The target is tRNA N6-adenosine threonylcarbamoyltransferase.

Target sequence: MADAVILGIESSCDETAAAVIRNGAEILSSVVFSQIYTHMRYGGVVPELASREHLKAIVPVVRQAVEDAGQSYDKIDAIAVTRGPGLAGALLVGVSYAKALSFALDKPLIGVNHLEGHIHVVLLEQKQQGVGEIQFPVLALVVSGGHTHLYLAEKKDAGWTYRDVGHTRDDAAGEAYDKVAKLLGLGYPGGPILDGLAKHGDPRAVRFPFAQIKHRDRNPQNRHEDDDARVDFSYSGIKTAVLRYVETHEMKAAIEARRTALKEIEKPSQDDYLRVCDRQTLDLIASFQRAVVNDLVSKALHAAAENNAATLLVTGGVAANSELRETFERRAGELGLPVYFPSRPLSTDNAAMIAAAAYPRFLSGEFAAPDLSAEANLRLR

Starting minibinder: MDKKYKLAMKIVKNLLKEFDDFLEEIAKDEDFDEKDYKKFEKRVEKKEKKLQKKFNKEFKELKKI

Folding the sequences together gives this model.
């Protein structure tokens, strides 16, 4: 069987990435250009800055990925590109470049859903490690700065099918981390910063009520079996609760002092962040993280039980959170439910996941039409 | 391949230059805040769709060569 060499391109948010994958699993190269320092002073991704950074990076990043793979462009069998969801301008850069490259090389083009990429990257690493096959149905939690979604995945002849069993109604979990970090006078990206600080606080010092129970059984005649299986998230409220705590405990002076101290440090370390946080701030951060982690884990496990999932996958940039991984491993283990995470380098946005997700369509010959377009709000179903 | 690549990349570079000019215009008018992101989301989506149509038209003409 001849090798299948796929070039993947990812540009949906704040990373410009390209990767070359052999046979859907062997990473020959993975190049990621992160915009982290461009966005740090703003406390989150700024869409026009993201798009402009992609414009600068797309050609060198793709060239480096092909070179690092020890390949030439004529050895590429197909080009895979993220078509959505994501930032419209960022997606435009990647899709336009991939179409031009597909034309120039006379090679097929495959459009990939970004969320499907995050799910498939876990499968890619399992194949590399020689682990046995994942058992279906799979409940996948995709959790990142832009997404908080639960999908039930089932195996079909030509690949997987997906059903949305829940998603955030407002802020994504990673977005909440970024906003809280900004609010507390810390930096970007908020996830790693707050995760590191949370280890030093009392997670029970501040109560954040998440208990929003749907009372479908208050009226049994209105009860629907599908309502039991669907689980949605909402994280804008916990940010508001943190803001209220800051105001009622008069923390603004401490926050401004923290901003001033951190301004003088070009690239703060975790120790730099720790030094500028008082006990109250550390306890607030630890309590915030515990509340978010417990909500994600409890809802994912509930959805897994209601959908008879045989396997749990937890992926996306927030899946790198240490308390989240530890809590999932412990709680899923108590239930005998296997849980898998990507390695930390592959949990954030990358192009290897895009090439991996494209492989089944390459094998079946399902290629993009010439008018493939970016879709900022593309759904995974 | 080299000639086809250069022709295709000229179209892409021109399209992306037009988009970069649009983004620079937006940046002059705005503070970078959460509200400002949502305020311009519609404008960016409109421009993106127009550029996609323009790209597809120019690329279709290129494929005739």
């Amino acid at each position: 069987m001849a090798d299948a060499v796929i070039l993947g391109i990812e540009s949906s948010c704040d990373e410009t990435a390209a990767a070359v994958i052999r046979n859907g699993a062997e990473i020959l190269s993975s190049v990621v250009f992160s915009q982290i320092y461009t966005h740090m002073r703003y406390g989150g991704v700024v869409p026009e800055l993201a798009s402009r950074e992609h414009l600068k990076a797309i050609v060198p990043v793709v060239r480096q990925a092909v070179e690092d793979a020890g390949q030439s462009y004529d050895k590429i069998d197909a080009i895979a590109v993220t078509r959505g969801p994501g930032l419209a301008g960022a997606l435009l850069v990647g899709v336009s470049y991939a179409k031009a490259l597909s034309f120039a090389l006379d090679k097929p083009l495959i459009g990939v859903n970004h969320l499907e990429g995050h799910i498939h990257v876990v499968l890619l690493e399992q194949k590399q490690q020689g682990v046995g096959e994942i058992q279906f149905p799979v409940l996948a939690l995709v959790v990142s700065g832009g997404h908080t979604h639960l999908y039930l995945a089932e195996k079909k002849d030509a690949g997987w099918t997906y059903r949305d069993v829940g998603h955030t109604r407002d802020d994504a979990a990673g977005e909440a981390y970024d906003k809280v970090a900004k609010l507390l006078g810390l930096g970007y990206p908020g996830g790693p910063i707050l995760d590191g600080l949370a280890k030093h606080g009392d997670p029970r010092a501040v109560r954040f009520p998440f208990a929003q129970i749907k009372h479908r059984d208050r009226n049994p005649q209105n009860r629907h079996e599908d309502d039991d299986a669907r689980v949605d998230f909402s994280y804008s409220g916990i940010k508001t609760a943190v803001l209220r705590y800051v105001e009622t405990h008069e923390m603004k002076a401490a926050i401004e002092a923290r901003r001033t101290a951190l301004k003088e440090i070009e690239k703060p370390s975790q120790d730099d962040y720790l030094r500028v946080c008082d006990r109250q701030t550390l306890d607030l951060i630890a309590s915030f993280q515990r509340a978010v982690v417990n909500d994600l884990v409890s809802k994912a496990l509930h959805a897994a039980a209601e959908n008879n999932a045989a396997t749990l996958l937890v992926t996306g940039g927030v899946a790198a959170n240490s308390e989240l991984r530890e809590t999932f491993e412990r709680r899923a283990g108590e239930l005998g439910l296997p849980v898998y995470f990507p390695s930390r380098p592959l949990s954030t946005d990358n192009a290897a996941m895009i090439a991996a997700a494209a492989y089944p369509r390459f094998l079946s010959g399902e290629f993009a039409a010439p008018d493939l377009s970016a879709e900022a709000n593309l759904r995974l179903r | 391949m080299d000639k086809k690549y250069k022709l295709a990349m000229k179209i892409v570079k021109n399209l992306l230059k037009e988009f970069d000019d649009f983004l620079e215009e937006i940046a002059k008018d705005e503070d970078f805040d959460e509200k400002d992101y949502k305020k311009f989301e519609k404008r960016v989506e409109k421009k993106e769709k127009k550029l996609q149509k323009k790209f597809n038209k120019e690329f279709k003409e290129l494929k005739k060569i």

All structures and outcomes here were computed, and none has been confirmed by experiment.

## Candidate 1

For predicted binding, F19I was neutral. In the binder's first helix, Phe19 lay against target Ser51, Gly89 and Leu92, while the smaller isoleucine reached only Leu92. The lost contacts carried no evident cost, but the starting design remained the running best.

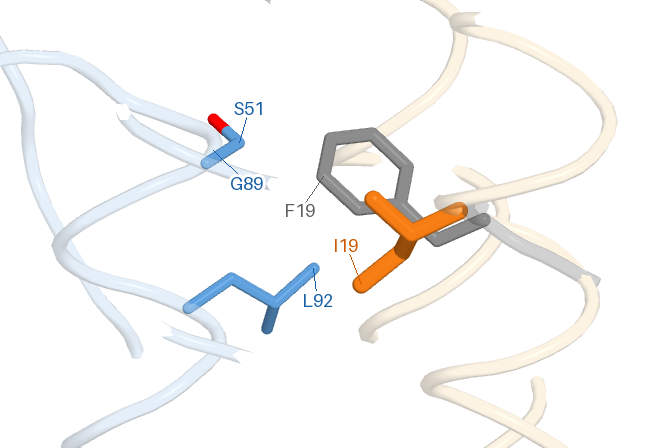
F19I beside target Ser51, Gly89 and Leu92, with the old side chain gray, the new one orange and target residues blue. Dashes in these pictures mark polar contacts in a single prediction; the discussion ignores those that don't recur across predictions.

## Candidate 2

With K4Y/L51I, predicted binding was preserved. Tyrosine in the first helix met target Phe103, as lysine had, and isoleucine in the second took over leucine's contact with target Leu92. Neither found a new partner, and neither was kept.

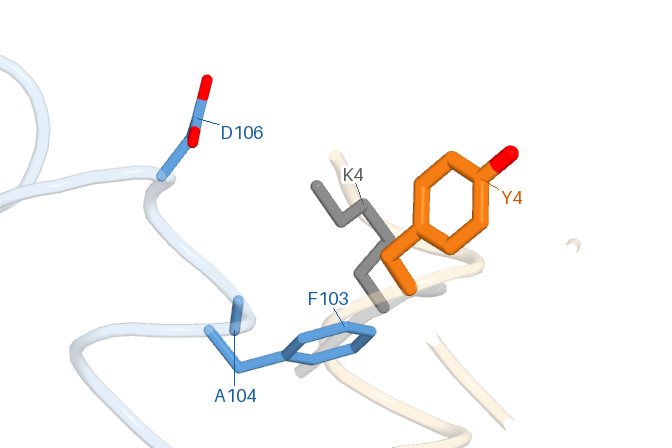
K4Y with target Phe103, Ala104 and Asp106.

## Candidate 3

Put simply, L62I left the modelled binder sticking about as before. Both isomers rested on target Phe103 from the end of the second helix. A few contacts appeared elsewhere without benefit, so leucine stayed.

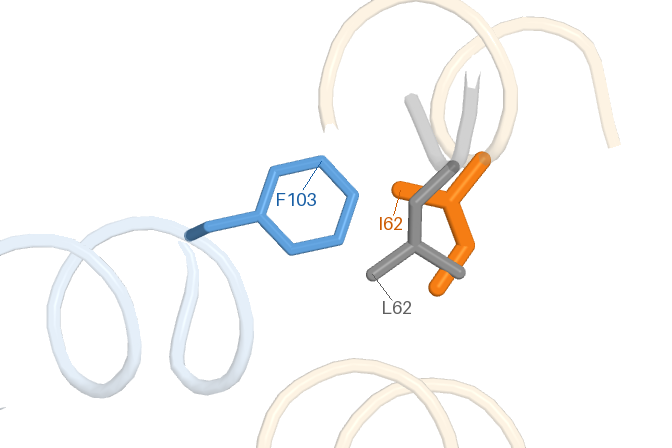
L62I next to target Phe103.

## Candidate 4

The Q52K/K63F form was predicted to grip about as tightly as the running best. In the second helix, position 52 left target Leu92 for Ser373 and a hydrogen bond to the Ala374 backbone, apparently an even trade. Phenylalanine at 63 simply inherited lysine's contact with target Phe103. Both swaps were dropped.

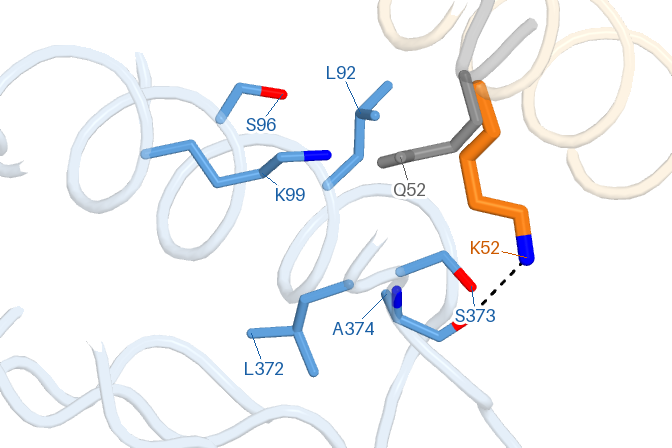
Q52K among target Leu92, Ser96, Lys99, Ser373 and Ala374.

## Candidate 5

D20I/Y37R/L51R was detrimental to predicted binding and was discarded. Binder Asp20 had formed a salt bridge with target Arg52, while Tyr37 and Leu51 had covered target Pro47 and Leu92. Removing the acid and putting charges against nonpolar surfaces could each have hurt, but the candidate could not be placed reliably.

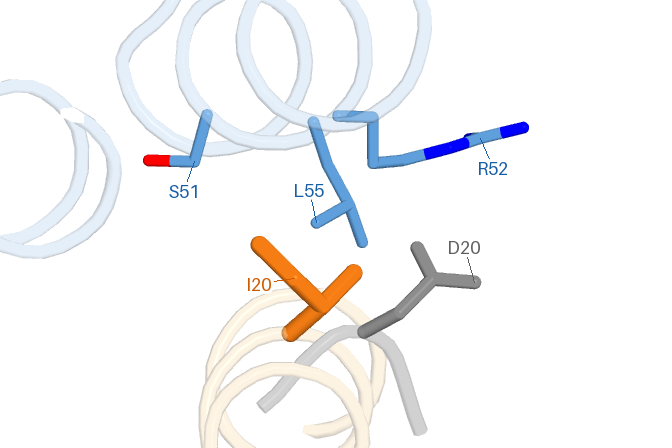
D20I near target Ser51, Arg52 and Leu55.

## Candidate 6

With A8W/E48K, predicted binding diminished, and the pair was set aside. Binder Ala8 had sat against target Ala100 and Phe103, where tryptophan may have been too bulky. Binder Glu48 had lain on target Ala88 and Leu92. The new binding geometry was uncertain, and neither swap could be blamed individually.

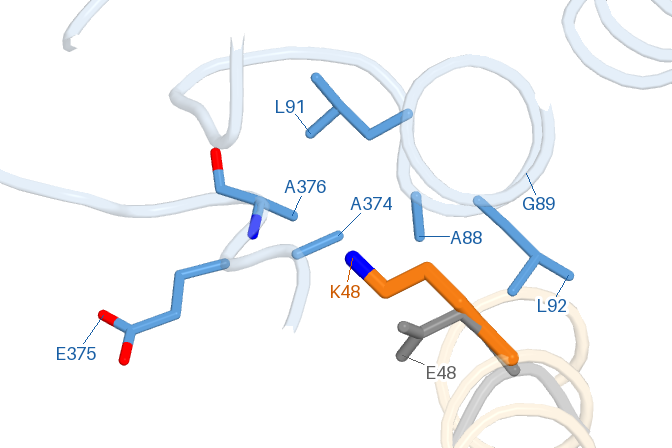
E48K laid onto the earlier design's pose, near target Ala88, Leu92 and Ala374.

## Candidate 7

M9L/Y37I/V44I left the binder predicted to stick much as before, though doubtfully, since no dependable arrangement of the complex emerged. Binder Met9 had contacted target Tyr97, Tyr37 had met Pro47, and Val44 had grazed Gly89. The replacements were all hydrophobic, but their contacts were unknown and none was kept.

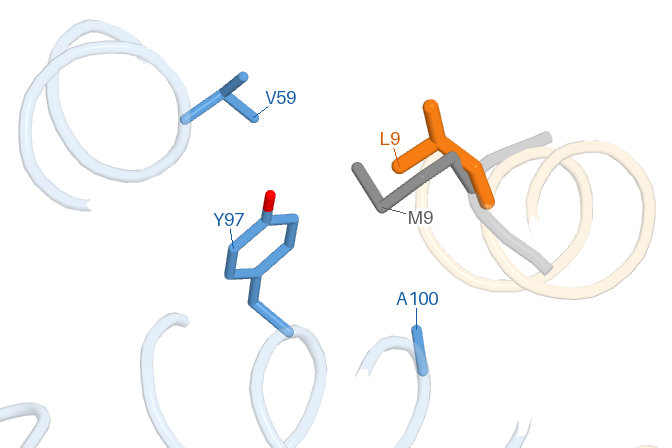
M9L with target Val59, Tyr97 and Ala100.

## Candidate 8

The M1V/N56K form was expected to grip less tightly and was dropped. Binder Met1 had no stable partner, whereas Asn56 had hydrogen-bonded to target Lys99. A lysine there would forfeit that bond and face a like charge, a plausible explanation that the unreliable model could not confirm.

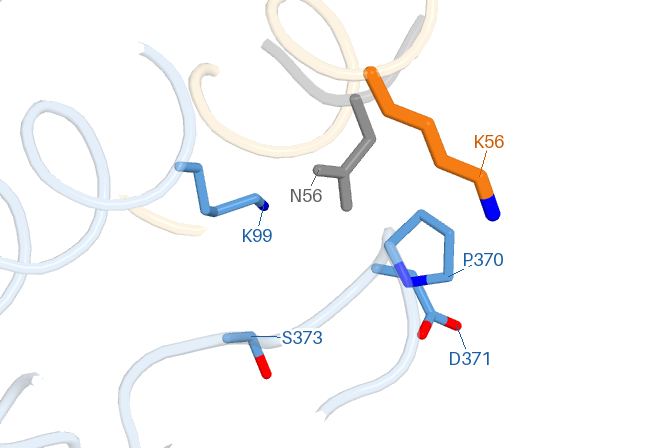
N56K near target Lys99, Pro370, Asp371 and Ser373.

## Candidate 9

For predicted binding, V12L/F32Y was strongly beneficial and became the running best. In the first helix, Leu12 kept valine's contacts with target Ser96 and Ala100 and added Tyr97, which binder Met9 gave up for Ala100. In the binder's loop, Tyr32 brushed target Val46 and Glu48, where phenylalanine had held no lasting contact. Fuller packing by the longer leucine may have helped, but the swaps were not tested separately.

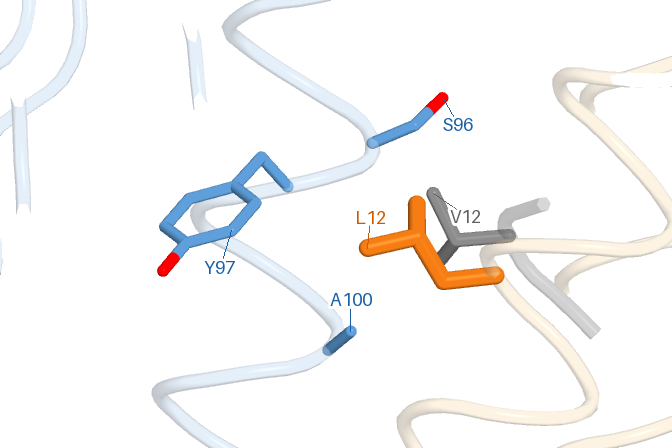
V12L against target Ser96, Tyr97 and Ala100.

## Candidate 10

With L15F/Y32H, predicted binding fell sharply, and both swaps were rejected. Binder Phe15 pressed on target Leu92 and Ser96, which leucine had only skimmed, while His32 lost tyrosine's light contacts. Binder Lys4 also lost its backbone hydrogen bond to target Phe103, and Tyr37 left target Pro47. The larger ring may have shifted the binder, though the loop swap could also have been responsible.

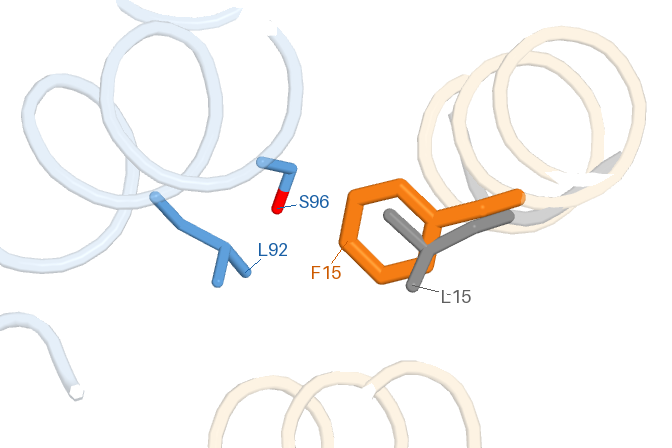
L15F beside target Leu92 and Ser96.

## Candidate 11

Put simply, K4G made the modelled binder stick less tightly. Lys4 had lain along target Phe103 and Ala104 and hydrogen-bonded to the Phe103 backbone, whereas glycine scarcely reached Phe103. Since tyrosine had been tolerated earlier, the loss probably reflected the missing side chain or glycine's tendency to loosen helices. Lysine stayed.

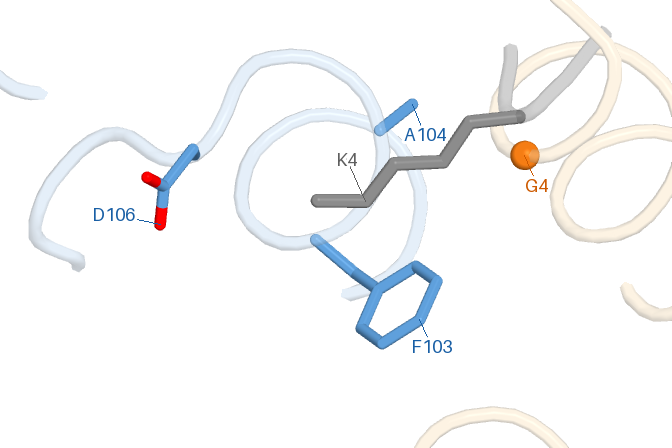
K4G with target Phe103, Ala104 and Asp106.

## Candidate 12

The L16Y form was predicted to grip more tightly and became the running best. From the middle of the first helix, leucine had contacted only target Leu55. Tyrosine reached Leu55, Ile58 and Val93 and hydrogen-bonded to the Val93 backbone. This lone swap suggested a site suited to a large ring with a polar tip.

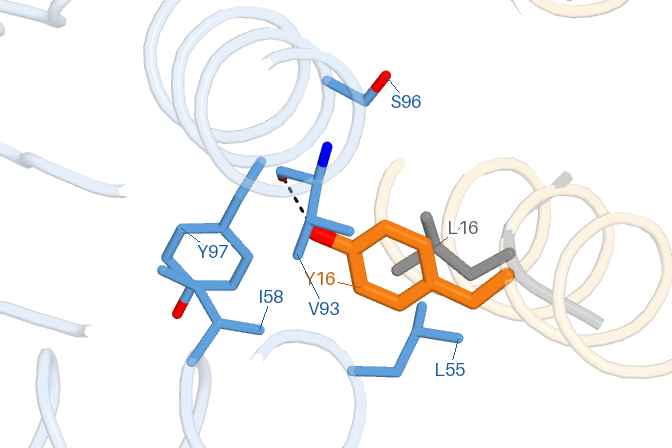
L16Y among target Leu55, Ile58 and Val93.

## Candidate 13

A27M/F59L was beneficial for predicted binding and was carried forward. Late in the first helix, Met27 extended onto target Glu48 and Leu49, where alanine had just grazed Glu48. Nearby, binder Glu24 gained a salt bridge with target Arg52, and Tyr32 a hydrogen bond to target Glu48. In the second helix, Leu59 kept target Phe103 but lost Ala100. The new contacts clustered around Met27, although its contribution was not isolated.

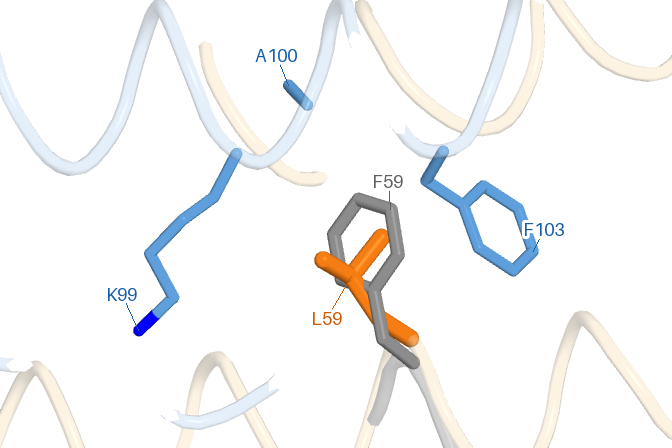
F59L near target Lys99, Ala100 and Phe103.

## Candidate 14

With Q52E, predicted binding was preserved. Binder Gln52 had touched target Leu92 and hydrogen-bonded to Ser96 and Lys99. Glutamate instead met Ser373 and bonded to the Ala374 backbone. As with lysine earlier, one set of contacts seemed to offset the other, and the running best was unchanged.

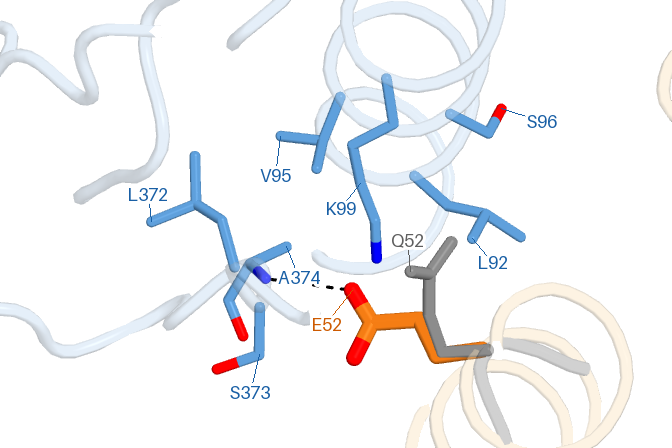
Q52E among target Leu92, Ser96, Lys99, Ser373 and Ala374.

## Candidate 15

K50I/Q52E left the binder expected to stick just as before. Binder Glu52 again turned to target Ser373 and Ala374, and neither lysine nor isoleucine at 50 engaged the target consistently. The added hydrophobic group apparently had nothing to cover, and the pair was not kept.

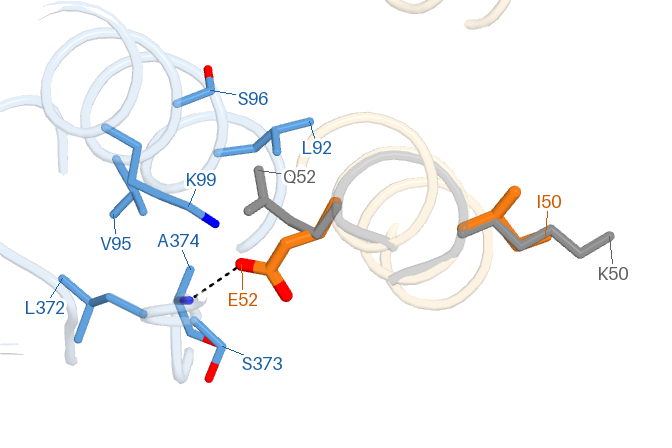
Q52E and K50I, with target Leu92, Lys99, Ser373 and Ala374.

## Candidate 16

The F40V/E48R/Q52E form was predicted to grip more tightly and became the running best. All three swaps lay in the second helix. Val40 settled against target Glu48, which phenylalanine had only brushed. Binder Arg48 retained target Ala88 and Leu92 and added hydrogen bonds to Ser373 and the Ala374 backbone. Binder Glu52 bonded to the same two residues while keeping Leu92.

Since Q52E alone had been neutral, the gain probably needed at least one of the other swaps. Arginine's long stem and hydrogen-bonding tip plausibly suited a site where nonpolar surface adjoined a polar loop.

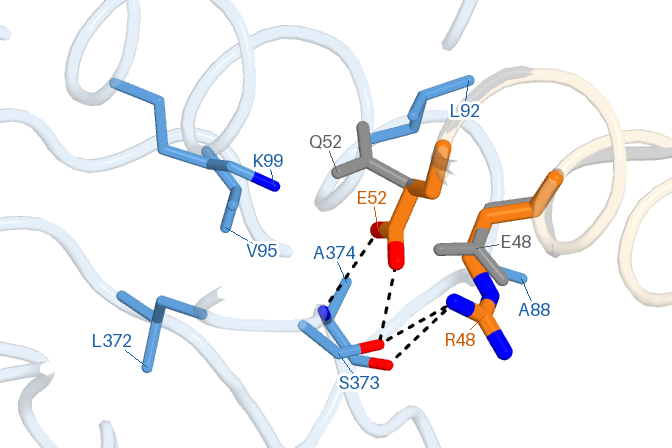
Q52E and E48R with target Ala88, Leu92, Ser373 and Ala374.

## Final design

Candidate 16 was the overall best, with a confidently modelled interface and far better predicted binding than the start. It carried V12L/L16Y/A27M/F32Y/F40V/E48R/Q52E/F59L.

Final sequence: MDKKYKLAMKILKNLYKEFDDFLEEIMKDEDYDEKDYKKVEKRVEKKRKKLEKKFNKELKELKKI

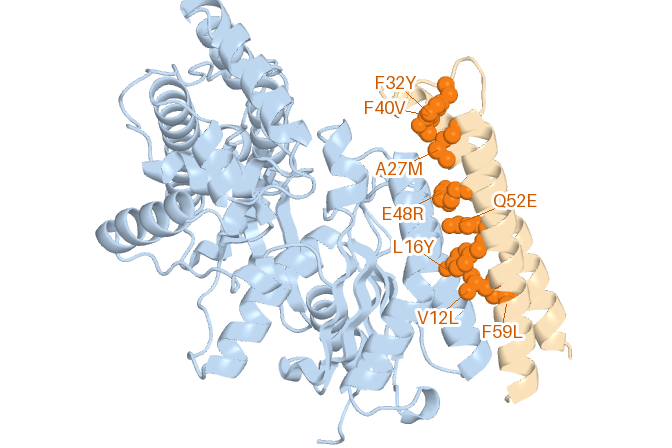
The final complex, with the target pale blue, the binder pale orange and side chains that differ from the start as orange spheres.

## What the target wanted

The predictions favored a largely hydrophobic first-helix face, with Leu12 on target Ser96, Tyr97 and Ala100, and position 19 on target Leu92. Tyr16, combining ring packing with a backbone hydrogen bond to target Val93, was the one gain traceable to a single swap. Target Phe103 was covered by binder positions 4, 8, 59, 62 and 63, and accepted several sizeable side chains.

Around this core, the favored design placed acids at 20 and 24 against target Arg52, and Met27, Tyr32 and Val40 around target Glu48. Binder Asn56 bonded to target Lys99, while Arg48 and Glu52 bonded to target Ser373 and Ala374.

The predictions disfavored glycine at 4. Other warnings came only from combined swaps: extra bulk at 8 or 15, histidine at 32, loss of the acid at 20, arginine at 37 or 51, and lysine at 48 or 56. Swaps that merely exchanged one contact for another generally brought no predicted gain.